Interviewer: The target is a helix-turn-helix protein from Sphingobacteriaceae.

Target sequence: MPVLMKNNLISDWLEEHGDPAIDKLVKHNLAIANRIADILSRKNITPTNLVKTMGKQRSEISKWLSGTHSFSTKTITDIECALGEDIIMPNSP

Starting binder: MKKEKLKEFIKFIRKLFKRTGKSKATEEFAFWVPAIARAPSPEELEKILEKMIKKLEEIWKGYPEYSLDEKVPLYVIIHYLYEIVEFREAKKQ

The predicted pose of the binder on its target:
């Protein structure tokens, strides 16, 4: 089920006052970050091991998981390959 | 919202506040996030949420002048406030 939580004081306030483009950007970044964290947890992969596998700096991983990073499609596919799982558009049987 | 996900979010928000520099929005909510995590009763949580919503409204008066570096963390905080409010309202039912 979609995680669209309606009729909340905060959501009503954002509909009246918010910037929907930035709101949607942040929702997408958080969804990606949460998916990465879930995969890391399930596969018992530490952020340090992921960084080492991808040749990235630890600061980049922290940004990815914070929800403040705007992912490129390239970065997403690199993470998917390193993890062995899809983050977005997982294949359906 | 799962309890463990809230704890993880609080840890990320604290790291975010250390990393992104200091804006009025991030400094104000850095104070309130631990209070939400440690609220001993539904009544105390409701009081904290009311104070945070008033602070959000005050901070929002400056929103059009904020940089992207300030807007994105503000929306991350707002998104998690939305989830906390949803969690709180579901427990009232």

Designer: Every structure and binding effect described here is computed, not measured.

Interviewer: The first trial is F12R/E57Q/Y82M. Binder Phe12 has no steady contact, Glu57 touches target Trp13, and binder Tyr82 meets target Asn8 and Ser11 while hydrogen-bonding to the Lys6 backbone.

Designer: Predicted binding is essentially unchanged, so the starting binder remains the current lead. The pose shifts, with binder Met82 reaching target Ile10 and binder Trp60 reaching target Leu14. Lost contacts with target Asn8 and Leu9 may offset those gains.

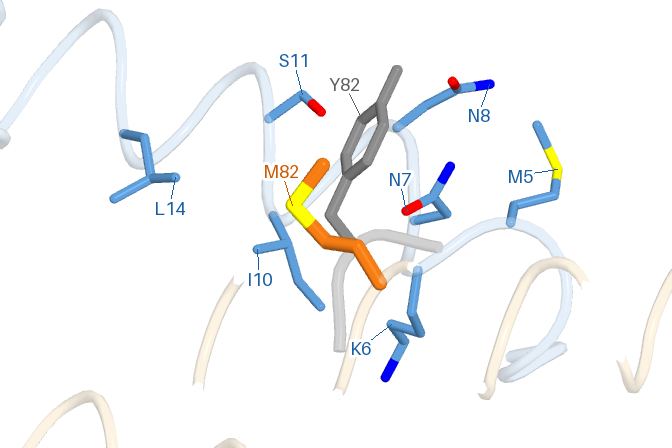
Y82M near target Lys6, Asn8, Ile10 and Ser11, with the old side chain gray, the new one orange and target residues blue. These views use one predicted model apiece and draw its polar contacts as dashes; the discussion ignores those that don't recur across predictions.

Interviewer: What about E57R/Y80F/L81S? The old residues touch target Trp13, Leu30 and, faintly, Ile10, respectively.

Designer: Predicted binding is greatly reduced. No reliable pose emerges, so contacts cannot tell us whether the charge reversal or either other mutation is responsible.

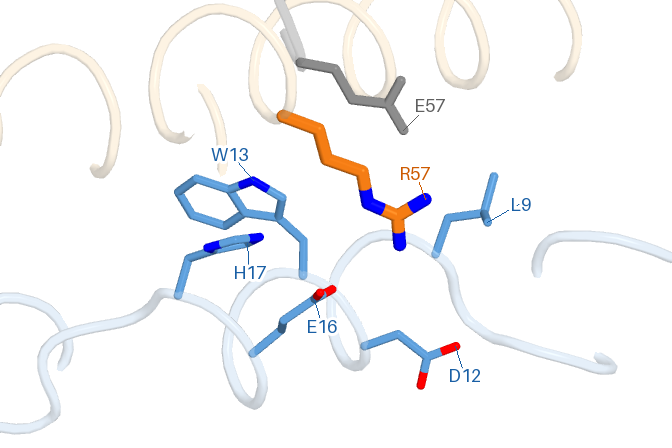
E57R near target Asp12, Trp13 and Glu16.

Interviewer: E4Q/E28D changes two binder glutamates, neither in steady contact with the target.

Designer: Predicted binding is reduced, and the binder's placement becomes uncertain. The contacts don't explain this.

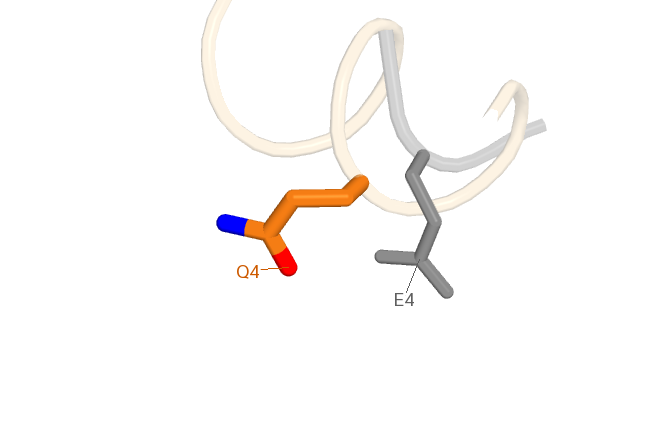
E4Q overlaid on the earlier pose, with no target residue close enough to draw.

Interviewer: And K5R/V85L? Binder Lys5 grazes target Asn34, and binder Val85 rests against target Asn8.

Designer: The pair sharply reduces predicted binding and leaves no dependable pose. Both mutations keep the chemistry but add bulk, which may fit poorly at either site.

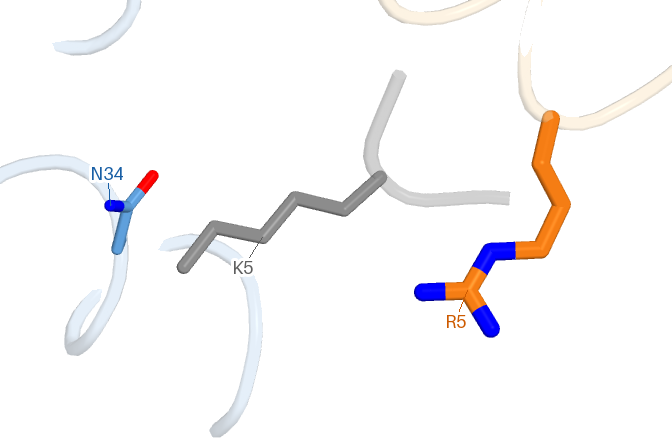
K5R overlaid on the earlier pose, near target Asn34.

Interviewer: L68Y/L81K replaces two leucines in binder helix 4 that brush target Ile22 and Ile10.

Designer: Predicted binding is much reduced. Without a trustworthy pose, neither the new ring nor the new charge can be singled out.

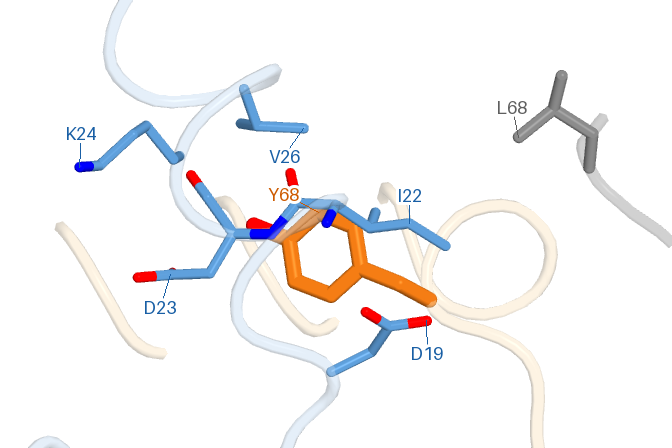
L68Y overlaid on the earlier pose, near target Asp19, Ile22 and Val26.

Interviewer: Next is K7F/Y82I. Binder Lys7 has no steady partner, while Tyr82 meets target Lys6, Asn8 and Ser11.

Designer: Predicted binding is improved, and this becomes the current lead. Binder Ile82 sits against target Ile10 and Ser11, and its backbone hydrogen-bonds to target Asn8, though binder Glu86 loses its bond there. A branched hydrocarbon plausibly suits target Ile10. Binder Phe7 makes no steady contact but could contribute indirectly.

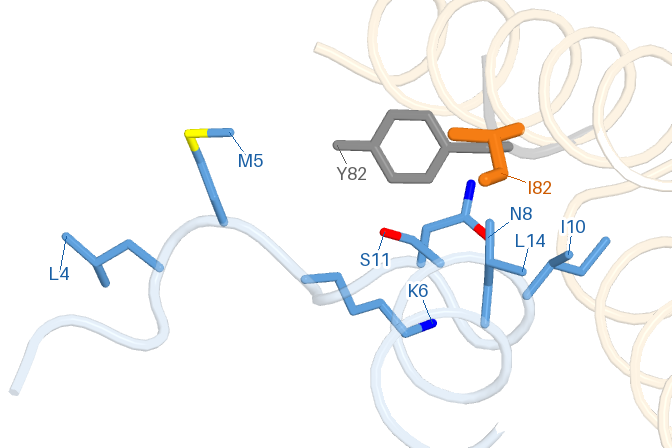
Y82I near target Asn8, Ile10 and Ser11.

Interviewer: How does K5N/K71D/I78M fare? Binder Lys5 now lacks a steady contact, while Lys71 and Ile78 lie against target Ile22 and Leu14.

Designer: Predicted binding is greatly reduced, with no reliable pose. Aspartate lacks lysine's long hydrocarbon stretch and methionine is more flexible than isoleucine, so either might weaken the nonpolar packing.

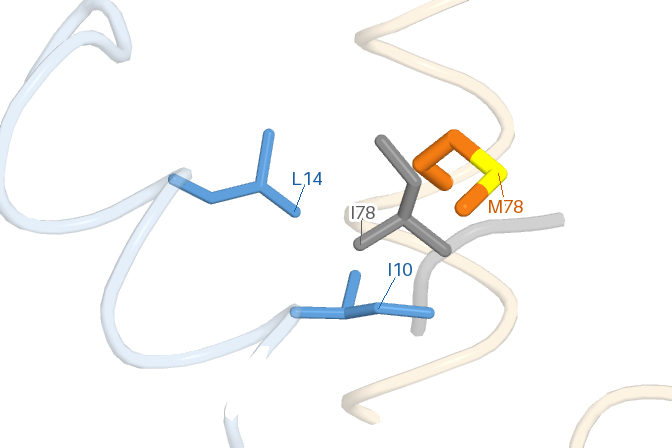
I78M near target Ile10 and Leu14.

Interviewer: Take F9L/Y75R/V85A. Binder Phe9 has no steady contact, and Val85 touches target Asn8. Binder Tyr75 nestles among target Leu14, Gly18, Ile22, Asp23 and Val26, hydrogen-bonding to the Asp19 backbone.

Designer: These mutations strongly reduce predicted binding, and the pose is uncertain. Arginine probably substitutes poorly for a ring in that partly hydrophobic pocket, though its effect isn't isolated.

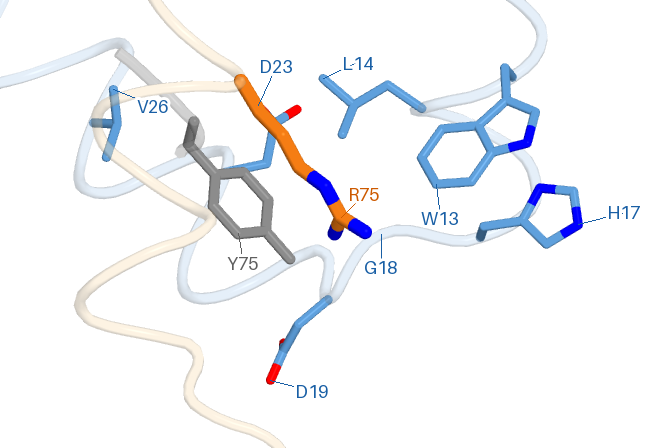
Y75R overlaid on the earlier pose, near target Leu14, Asp19 and Val26.

Interviewer: W60H/Y75H changes that same tyrosine and binder Trp60, which touches target Trp13 and hydrogen-bonds to the His17 backbone.

Designer: Predicted binding is reduced by a wide margin, without a dependable pose. Histidine can hydrogen-bond too, but may be too small and polar to replace these larger aromatics.

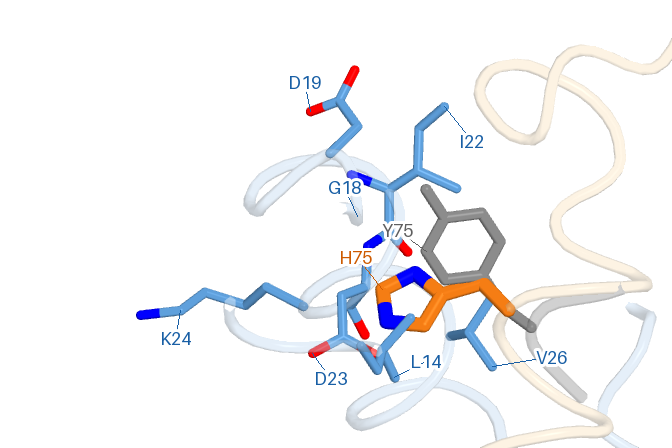
Y75H overlaid on the earlier pose, near target Leu14, Asp19 and Ile22.

Interviewer: What of E46D/Y63F/I82Q? Binder Glu46 has no steady contact, and Tyr63 skims target Asp19 and Ile22. Binder Ile82 engages target Asn8, Ile10 and Ser11.

Designer: Predicted binding is greatly reduced. Binder Gln82 only grazes target Ser11, and despite gains elsewhere, binder helix 3 loses contacts with target Ile10 and Trp13. A polar amide likely suits this patch poorly, although the other mutations may contribute.

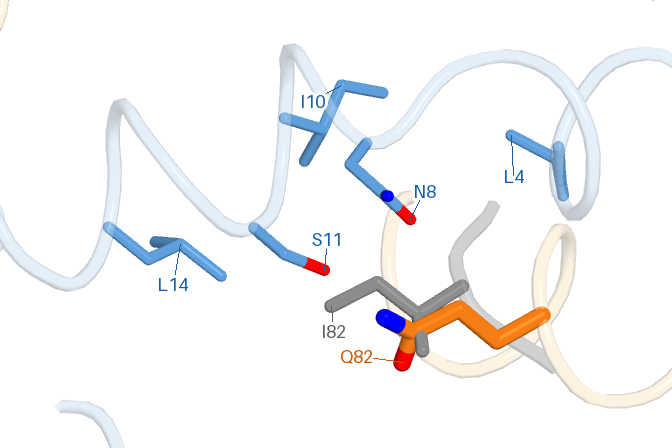
I82Q near target Asn8, Ile10 and Ser11.

Interviewer: And F9L/H79K? Binder Phe9 lacks a steady partner, while His79 touches target Leu14, Lys27 and Leu30 and hydrogen-bonds to Asp23.

Designer: There is a large reduction in predicted binding, and no reliable pose. Trading a ring for a positive charge beside target Lys27 could be costly, but F9L might also disturb the binder's fold.

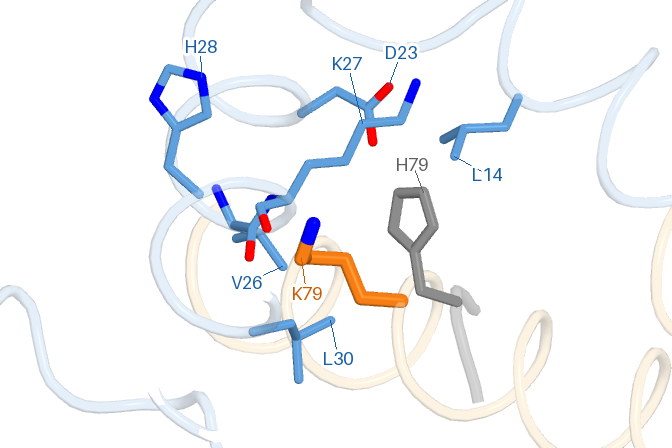
H79K overlaid on the earlier pose, near target Asp23, Lys27 and Leu30.

Interviewer: In I53L/Y75R/I82Y, binder Ile53 starts against target Leu9 and Trp13, binder Tyr75 in its pocket, and binder Ile82 by target Ile10.

Designer: Predicted binding is reduced. The pose shifts, and binder Tyr82 still reaches target Ile10. Binder Arg75 meets target Trp13 and Ile22 and bonds to the His17 backbone, while binder Trp60 loses that bond. This rearrangement may compensate only partly for the missing ring at position 75.

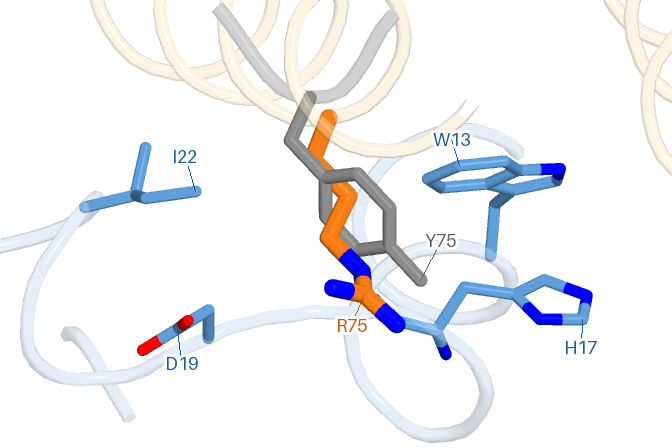
Y75R near target Trp13, His17 and Ile22, with the old binder overlaid on the new pose.

Interviewer: E57D/I78E changes the binder's contacts with target Trp13 and Leu14, respectively.

Designer: Predicted binding is sharply reduced, and the placement is uncertain. Burying a carboxylate against target Leu14 is a likely cost, though shortening binder residue 57 may matter too.

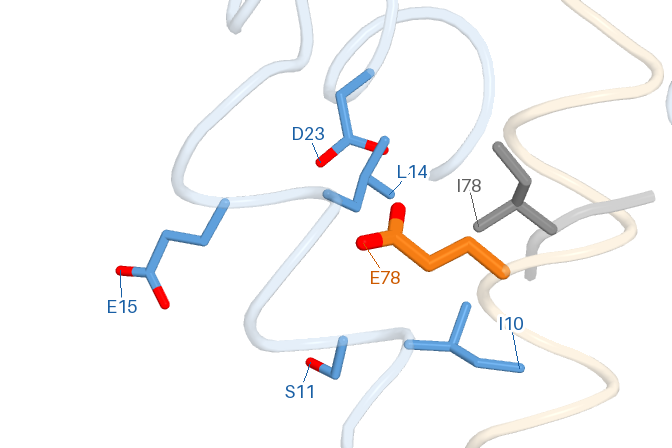
I78E overlaid on the earlier pose, near target Ile10 and Leu14.

Interviewer: How about L49I/V72H? Binder Leu49 touches target Ile10, and binder Val72 touches target Val26.

Designer: Together they greatly reduce predicted binding, leaving no trustworthy pose. Histidine may be too bulky or polar for valine's place, or isoleucine's different branching may fit badly.

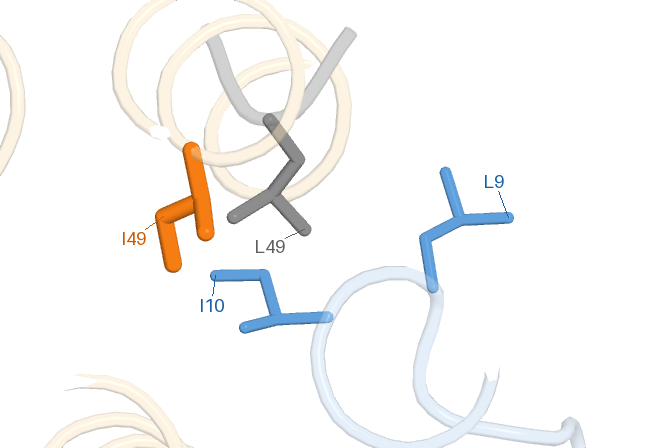
L49I overlaid on the earlier pose, near target Leu9 and Ile10.

Interviewer: Next comes I53L/L56A/Y80R. Binder Ile53 touches target Leu9 and Trp13, binder Leu56 touches the same tryptophan, and binder Tyr80 now has no steady contact.

Designer: Predicted binding is improved, and all three join the current lead. Binder Leu53 and Ala56 keep those contacts, binder Leu49 gains target Leu9, and binder Arg80 hydrogen-bonds to target Asn34. Arginine's reach, a better fit around target Trp13, or both could explain the gain.

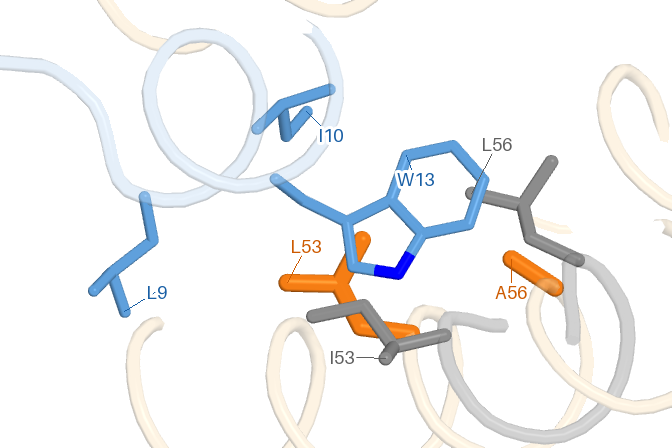
I53L/L56A near target Leu9, Ile10 and Trp13.

Interviewer: And L16P/L81Q? Binder Leu16, in a loop, brushes target Ser66 and Thr68, while binder Leu81 grazes target Ile10.

Designer: This improves predicted binding, so both enter the current lead. Binder Pro16 has no steady contact, and Gln81 still only grazes target Ile10. The contacts don't explain the gain, though proline might stiffen the loop.

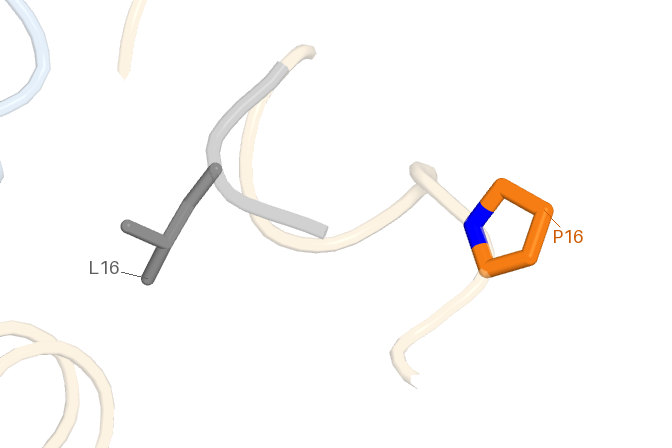
L16P with the old binder overlaid on the new pose and no target residue close enough to draw.

Interviewer: Consider W60D/E83Y. Binder Trp60 lies against target Trp13 and His17, bonding to the latter's backbone, and binder Glu83 hydrogen-bonds to target Asn34.

Designer: Predicted binding is greatly reduced. In a shifted pose, binder Asp60 hardly reaches target His17 and Asp19, and binder Tyr83 rests on target Leu30. Binder positions 80 and 83 both lose their bonds to target Asn34. Those losses and the missing indole ring probably outweigh the new contacts.

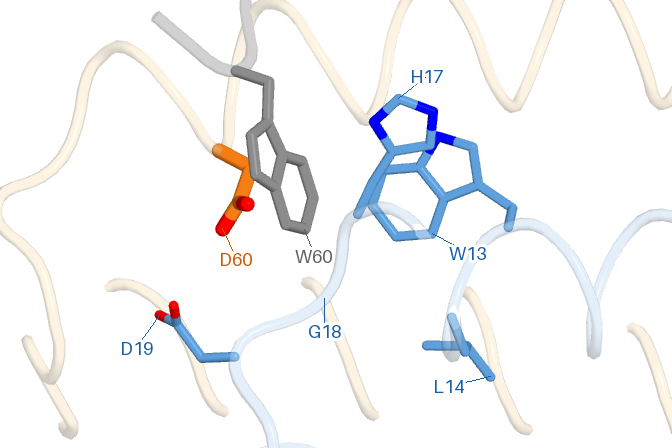
W60D near target Trp13, His17 and Asp19.

Interviewer: What happens with E4Q/V72I? Binder Glu4 has no steady contact, and Val72 sits against target Val26 and Thr68.

Designer: Predicted binding is much reduced. Binder Ile72 only skims target Ile22, Leu25 and Val26, suggesting that extra bulk fits poorly. However, E4Q also appears in an earlier setback and may share responsibility.

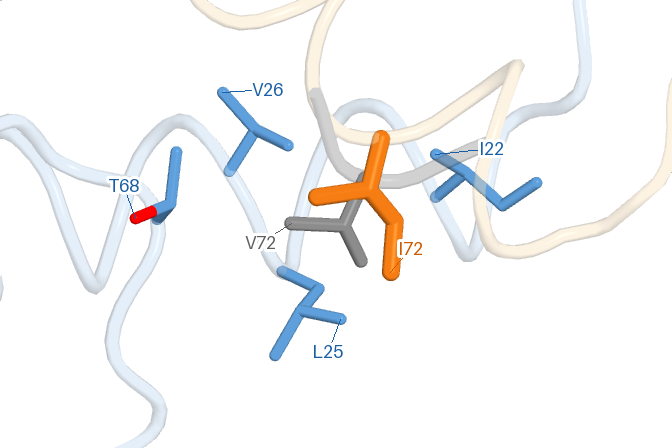
V72I near target Ile22, Val26 and Thr68.

Interviewer: And K5R/A56L? Binder Lys5 now forms a salt bridge with target Asp38, and binder Ala56 touches target Trp13.

Designer: Predicted binding is strongly reduced. Binder Arg5 touches target Asn34 instead of making the bridge. Binder Leu56 still meets target Trp13, but binder Phe29 and Leu49 lose target Trp13 and Leu9, respectively. The lost bridge or crowding by leucine could be responsible.

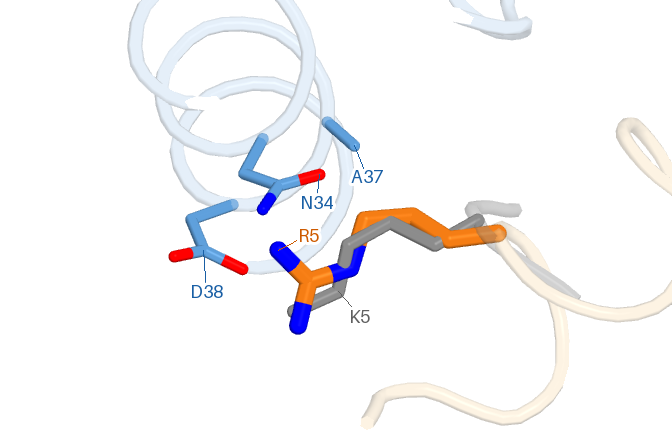
K5R near target Asn34, Ala37 and Asp38.

Interviewer: Which design is best overall?

Designer: The current lead, carrying K7F/L16P/I53L/L56A/Y80R/L81Q/Y82I. Its predicted binding is greatly improved over the start, and its interface is modelled with confidence.

Final binder: MKKEKLFEFIKFIRKPFKRTGKSKATEEFAFWVPAIARAPSPEELEKILEKMLKKAEEIWKGYPEYSLDEKVPLYVIIHRQIEIVEFREAKKQ

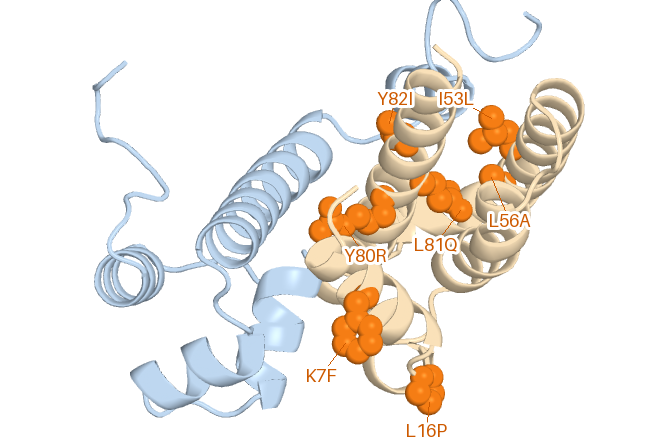
The final complex, with the target pale blue, the binder pale orange and side chains that differ from the start as orange spheres.

Interviewer: What does this target want from a binder?

Designer: The predictions favor nonpolar packing edged with hydrogen bonds, though grouped mutations leave each position's role an inference. On binder helix 4, that means small valines at 72 and 76 against target Val26 and Thr68, the rings of binder Tyr75 and His79 around target Leu14 and Asp23, and isoleucines at 78 and 82 against target Leu14 and Ile10.

On binder helix 3, Leu49, Met52, Leu53, a small Ala56 and a large Trp60 cover target Leu9, Ile10, Trp13 and His17. Long polar side chains complete the interface, with binder Arg80 and Glu83 bonding to target Asn34 and binder Lys5 pairing with target Asp38.

The predictions disfavor variants that replace the binder's rings at 60, 75 or 79, put a charge at 78 or an amide at 82, or enlarge position 72.